# Nanobody design review: penicillin-binding protein-related factor A

The target is penicillin-binding protein-related factor A, a recombinase.

Target sequence: MANNIGKKFENNWKASMPNDIFYYRLKDQAQSFGGASKLRFSLKNPCDCFLFKSPTLFALELKSVGTSSISFERTKEEKGVIHFHQIEGLRNFSRYKNIIAGFVLNFRHSDGTENCYFIHINDFDTMINSLDKKSFNEKDLSKYNQL

Starting nanobody, numbered sequentially: EVQLVESGGGLVQAGGSLRLFCAASGFTFSSSSMAWLRQAPGKRREWVADITSRGSTNYADSVKDRFTISRDNAKNTVSLQMNSLKPEDTAIYFCARVFFGPDPSTPYTDALFLYWGQGTQVTVSS

Structure prediction before any mutation:
Amino acid sequence: MANNIGKKFENNWKASMPNDIFYYRLKDQAQSFGGASKLRFSLKNPCDCFLFKSPTLFALELKSVGTSSISFERTKEEKGVIHFHQIEGLRNFSRYKNIIAGFVLNFRHSDGTENCYFIHINDFDTMINSLDKKSFNEKDLSKYNQL
Amino acid sequence: EVQLVESGGGLVQAGGSLRLFCAASGFTFSSSSMAWLRQAPGKRREWVADITSRGSTNYADSVKDRFTISRDNAKNTVSLQMNSLKPEDTAIYFCARVFFGPDPSTPYTDALFLYWGQGTQVTVSS
Repeated sequence: MANNIGKKFENNWKASMPNDIFYYRLKDQAQSFGGASKLRFSLKNPCDCFLFKSPTLFALELKSVGTSSISFERTKEEKGVIHFHQIEGLRNFSRYKNIIAGFVLNFRHSDGTENCYFIHINDFDTMINSLDKKSFNEKDLSKYNQL
Repeated sequence: EVQLVESGGGLVQAGGSLRLFCAASGFTFSSSSMAWLRQAPGKRREWVADITSRGSTNYADSVKDRFTISRDNAKNTVSLQMNSLKPEDTAIYFCARVFFGPDPSTPYTDALFLYWGQGTQVTVSS
């Protein structure tokens, strides 16, 4: 039986929200041509969730890993935990004045502790452009806010 | 019920020092980032300093090297040591639980902070 550790993180994240923050979790939905389920595909969501606290909309991609590093894609042809389309989606959000777009990154450790970070998409781009590797770790995140 | 209670404000002469305290309850303090903000008369609220749950600190340029933020997870407190105080440091100082902390690309908004205290007045006389 697979343990949905990533779903537990998302549920705990949602439960941590104060009552004056609007939270909306975007869910994957199957699409069928012609209203039948014979042909299905899943539209990619632009991010995992929205949070709204006036006047600010937060557009967030959530990741929770049990490894010491998180891999990312620089192009759509690469393979990584953070997908190129997720990066592009957050970039598109960040172009608007009152939208803050970024990643919420949770690192689970073998001793049961966790560290959770936020990184704005523009800071994420700066970080990955400075790296020669296709992954980053908590040391690479050390100057960003821990949640 | 979340509560953040600031104390330690008062009147001090320029060049003097004060230490502010914030007592926190109603949330898991040891896993939370905390901040000090301030609002001078007729001005917008501004970020002063923050401290992550791991103890990493950040400071606004206007207070760097004069102010020190610290935390005591056993007592659920965050403190701000303010040295070499200037009249422009006169403000109400607020303790806040950080939602998303300031960083180079994140513009300031009050929405970066989940909860606020009622504030403590600091007045620096010339």

Every structure and binding effect here is computed rather than measured.

## The CDR3 tip and CDR2

The first round makes the swap P104T in the binder's CDR3, where the proline only grazes target D123. Predicted binding is unchanged, and the starting design remains the incumbent. Threonine makes the same glancing contact, which suggests that this side chain contributes little.

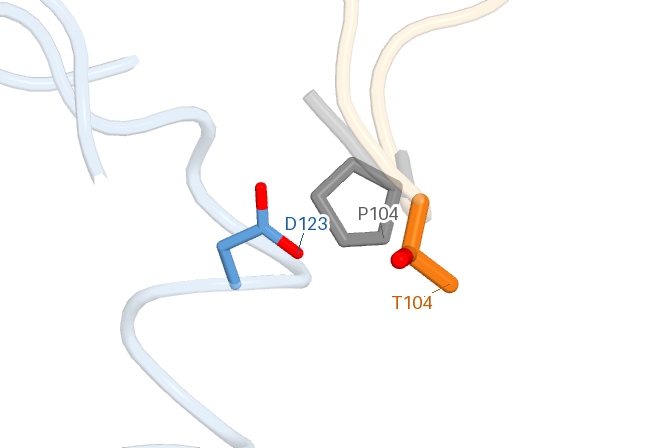
P104T beside target D123, with the old side chain in gray, the new one in orange and target residues in blue. These views use one predicted model apiece and draw its polar contacts as dashes; the description keeps to bonds found in a majority of the models.

Round 2 tries T52N/S56R in CDR2. T52 has no stable partner, and S56 brushes target S142. Computed binding goes up, and both swaps are carried forward. N52 still lacks a steady contact, while R56 reaches lightly along target S142, K143 and Y144. The longer reach may help, but neither swap is tested alone.

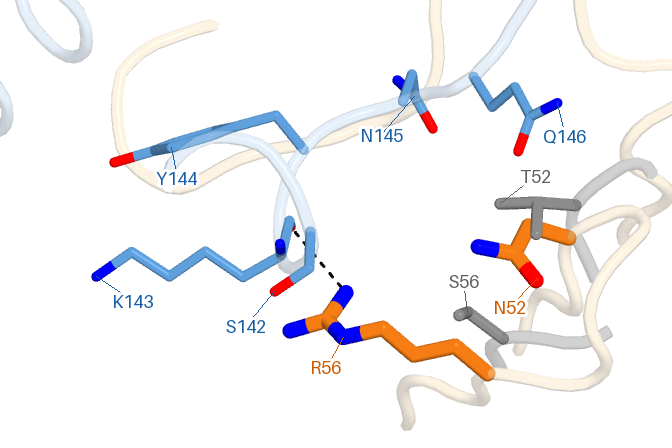
T52N/S56R alongside target residues S142 to Q146.

Round 3 combines V98S/T106H in CDR3. V98 makes no lasting contact with the target, whereas T106 rests against target I100. Predicted binding is greatly reduced. The variant cannot be placed reliably, so there are no new contacts to read. Serine might loosen the base of the loop, histidine might fit poorly, or both.

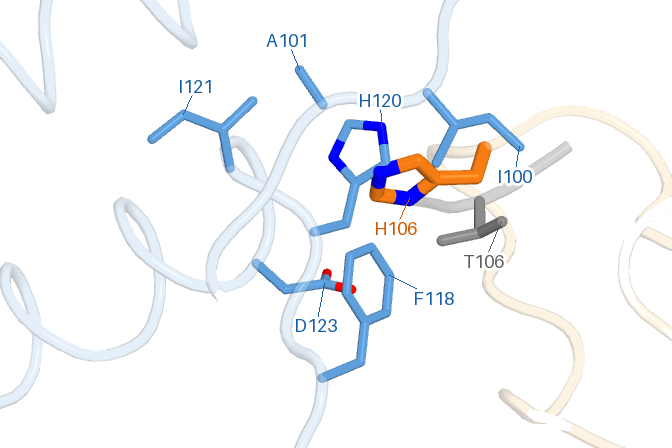
T106H near target I100, F118 and H120, with the variant overlaid on the earlier design's pose.

Round 4 introduces two aspartates, R54D/S105D. R54 hydrogen-bonds to target Q146, and S105 lies against target H120 and bonds to D123. The pair is predicted to destabilize the complex severely, and no dependable binding mode emerges. Repulsion between binder D105 and target D123 is a plausible cause, although R54D may share the blame.

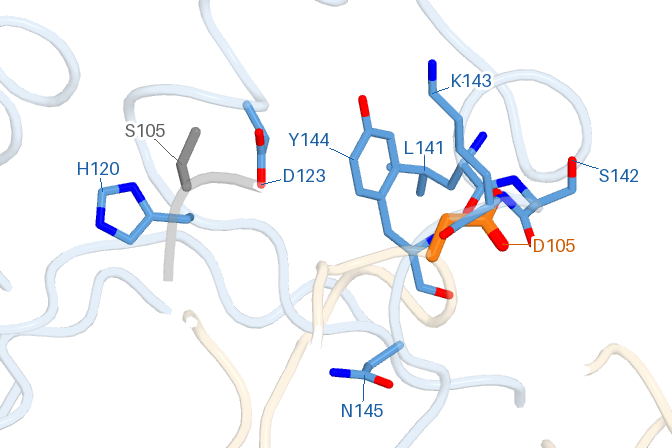
S105D, superimposed on the earlier design's pose, with target H120, D123 and L141 to N145.

Round 5 tests D103G, replacing a binder aspartate that sits close to the similarly charged target D123. Predicted binding is improved, making T52N/S56R/D103G the incumbent. G103 only skims D123, and the backbone of binder P102 gains a hydrogen bond to target N145. Relief of charge repulsion is the likeliest reason, perhaps helped by glycine's flexibility.

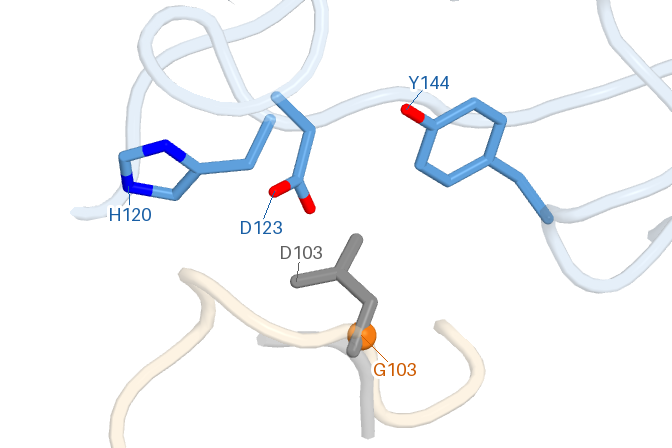
D103G with target H120, D123 and Y144.

## CDR3 along target I100, H120 and D123

In round 6, P107W replaces a proline in light contact with target I100 and H120. Computed binding goes down sharply. Tryptophan merely grazes target K97 and I100, and packing against target T56 passes from binder T109 to A111. The loop may depend on proline's rigidity, or may have to shift to accommodate the large ring.

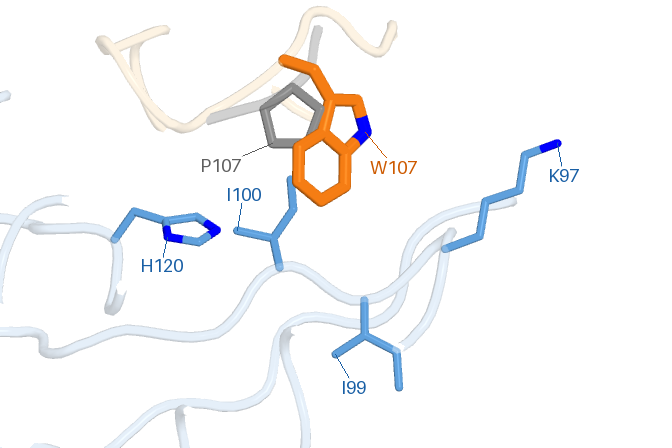
P107W among target K97, I99, I100 and H120.

Round 7 pairs P102G/S105T. P102 bonds through its backbone to target N145, while S105 sits against target H120 and N122 and hydrogen-bonds to D123. Computed binding holds level, so the incumbent stays. Both new residues keep their hydrogen-bond partners. T105 gives up serine's packing, but binder T106 and P107 settle against H120, so gains and losses may cancel.

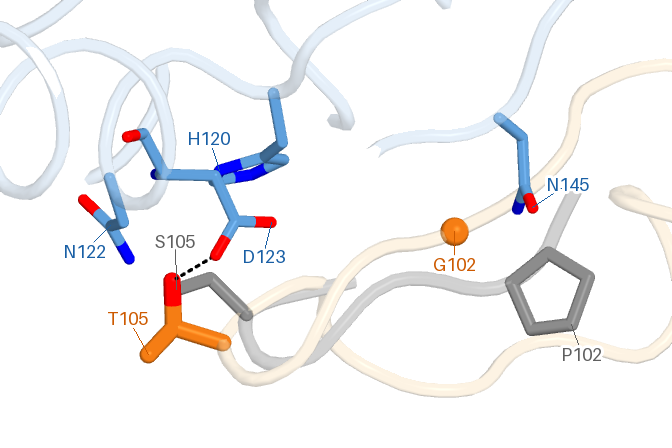
P102G/S105T with target H120, N122, D123 and N145.

Round 8 takes T106H alone, changing the threonine that leans on target I100. Predicted binding is reduced. Histidine lies against target H120 instead, binder S105 loses its own packing there, and binder F100 loses target L60. The ring appears to displace its neighbors. The drop is smaller than in round 3, hinting that V98S also costs something, though the incumbents differ.

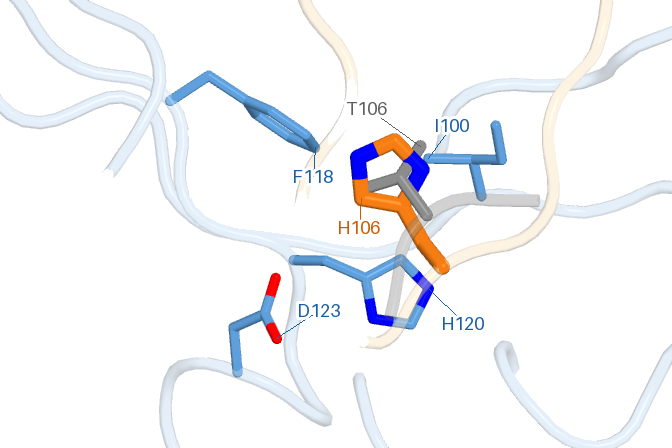
T106H near target I100, F118, H120 and D123.

## The hydrophobic patch and its rim

Round 9 makes the swap F113I at a CDR3 residue that scarcely reaches target K53. It is predicted to destabilize the complex strongly. I113 gains a backbone hydrogen bond to K53, but binder F99 loses target I21, and binder F100 loses target W13 and L51. F113 probably braces the loop so that those two rings can seat, a role its own target contacts would not reveal.

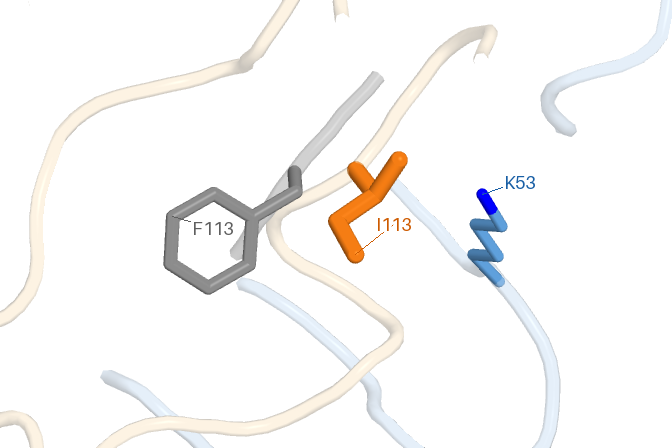
F113I next to target K53.

In round 10, F100W enlarges a binder ring nestled among target W13, L51, F58, L60, F118 and L147. Computed binding goes down. Tryptophan keeps most of these partners but trades L147 for V104, and the bond from binder P102 to target N145 disappears. The pocket seems to admit the larger ring while matching phenylalanine's shape better.

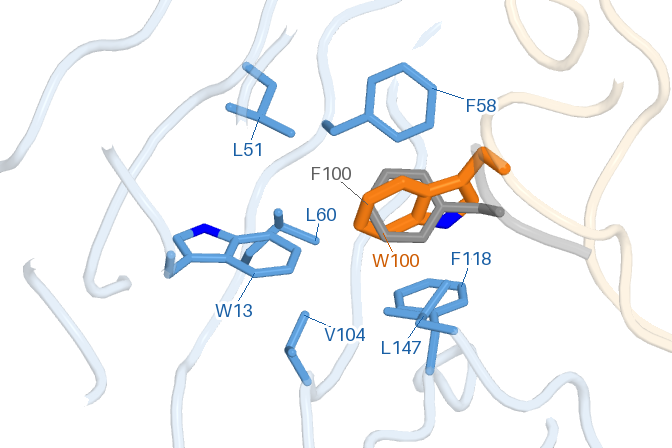
F100W surrounded by target W13, L51, F58, L60, V104, F118 and L147.

Round 11 tries L114S, where the binder's leucine lies against target P18. The result is reduced predicted binding. Serine still meets P18, but binder F99 loses target F58, and P102 again loses its bond. A small polar side chain presumably gives this rim less nonpolar cover and the loop less support.

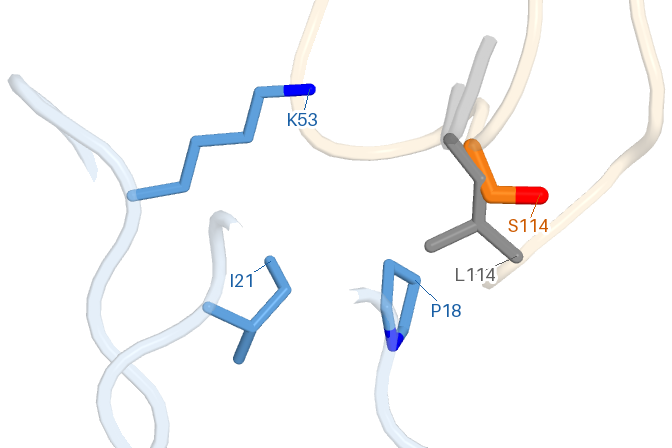
L114S with target P18, I21 and K53.

## CDR2 and the target's C-terminal stretch

Round 12 brings R54L/N58F to CDR2. In the incumbent, R54 hydrogen-bonds to target N115, and N58 just reaches target N145. Predicted binding is essentially unchanged, and neither swap is kept. L54 rests on target Q146 and F58 on target K143 and N145, while several CDR3 contacts rearrange. The added packing may only offset what is lost.

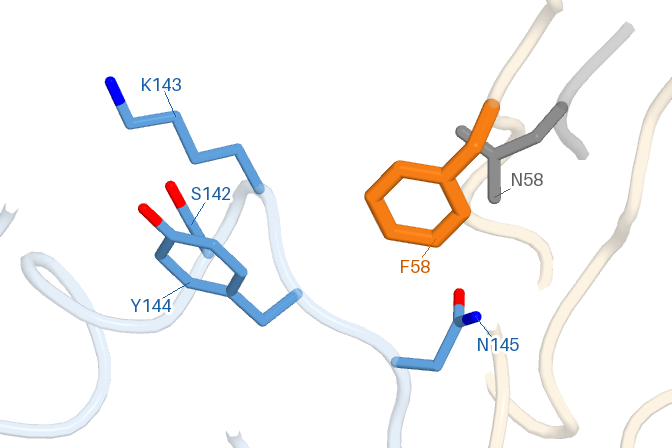
N58F alongside target S142, K143, Y144 and N145.

Round 13 shortens the same N115-bonded arginine with R54S. Computed binding stays about where it was, as does the incumbent. Serine finds no steady partner, so the arginine's hydrogen bond looks dispensable. That points to the added negative charge or the loss of S105, more than the loss of arginine, as the trouble in round 4.

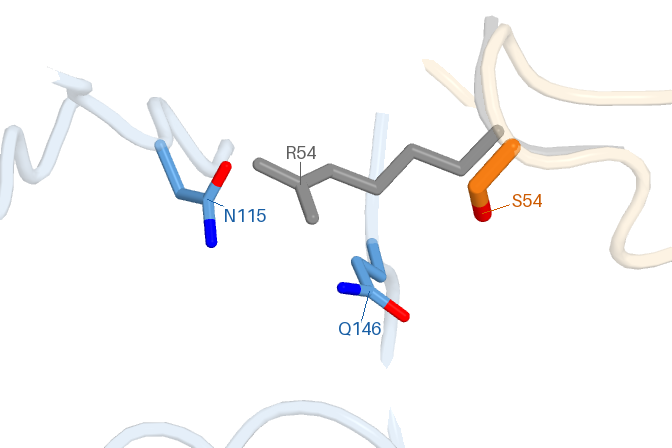
R54S near target N115 and Q146.

## CDR3 around target F118 and D123

Round 14 applies T106L to the threonine resting on target I100. The swap is predicted to destabilize the complex. Leucine keeps I100 and adds target F118 and H120, while P102 loses its bond to target N145. These contacts do not readily explain the drop, but with histidine also disfavored, the position seems to prefer a compact side chain like threonine.

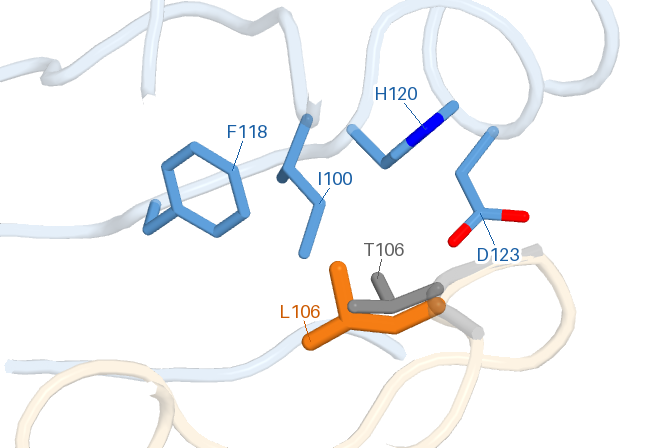
T106L with target I100, F118, H120 and D123.

In round 15, F100V shrinks the residue that spans the target pocket lined by W13, L51, F58, L60, F118 and L147. Predicted binding is reduced. Valine retains only F58 and F118, and binder F99 loses target I21. A new bond from binder N52 to the backbone of L147 does not compensate. Valine probably underfills a pocket for which tryptophan is too bulky.

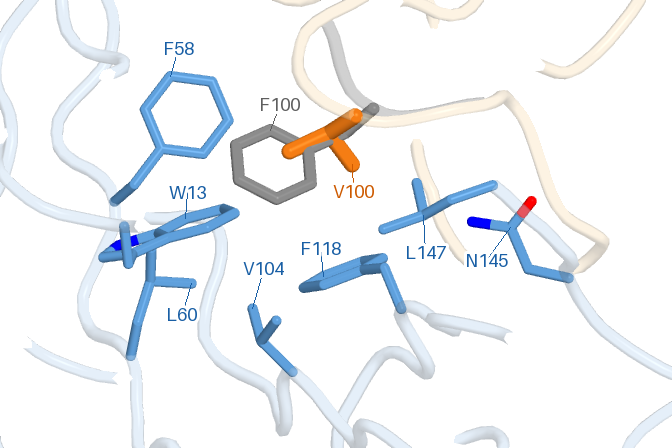
F100V among target W13, F58, L60, F118 and L147.

Round 16 tests S105N at the serine that contacts target H120 and N122 and hydrogen-bonds to D123. Computed binding goes up, and the variant becomes the incumbent. N105 bonds through its backbone to N122 and D123, and through its side chain to D123 and target T126. Binder T106 adds a backbone bond to D123, and binder D50 replaces P102 as a partner of target N145. The longer, neutral amide likely extends the polar network along this target helix without adding repulsion.

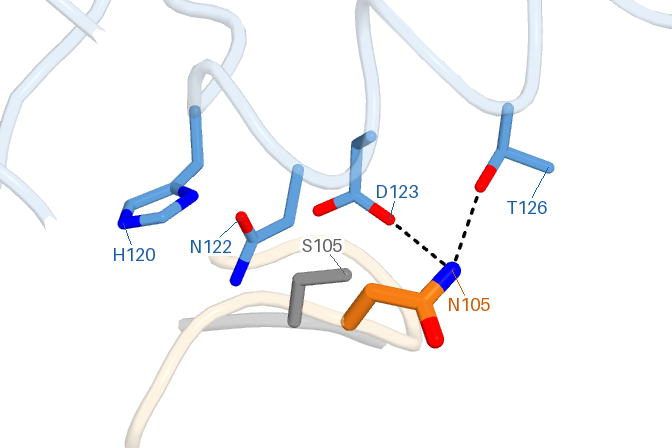
S105N with target H120, N122, D123 and T126.

## The whole interface

The best design overall is T52N/S56R/D103G/S105N, with predicted binding greatly improved over the start and a confidently modelled interface.

Final sequence: EVQLVESGGGLVQAGGSLRLFCAASGFTFSSSSMAWLRQAPGKRREWVADINSRGRTNYADSVKDRFTISRDNAKNTVSLQMNSLKPEDTAIYFCARVFFGPGPNTPYTDALFLYWGQGTQVTVSS

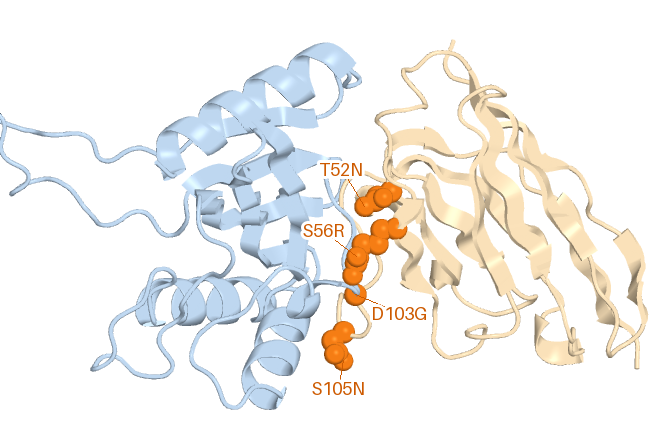
The final complex, with the target in pale blue, the binder in pale orange and the side chains changed from the start as orange spheres.

The predictions favor a CDR3 that sets two phenylalanines, F99 and F100, into the target's hydrophobic patch around W13, L51 and F58. At binder position 100, phenylalanine outperforms both a larger and a smaller side chain. They also favor keeping binder P107, F113 and L114, which appear to hold the loop in shape even where their own contacts are light.

Around target D123, the preference is for neutral residues: glycine at binder position 103, and hydrogen-bonding asparagine and threonine at 105 and 106. CDR2 is more permissive, particularly at 54. There the predictions favor N52 and R56 as a pair, with R56 bonding to the backbone of target S142 in the final model.

The changes to avoid, by the same predictions, are negative charge near target D123, extra bulk at binder positions 106 and 107, and smaller side chains at 113 and 114. Added contacts alone are a poor guide, since leucine at 106 touches more of the target and still lowers computed binding.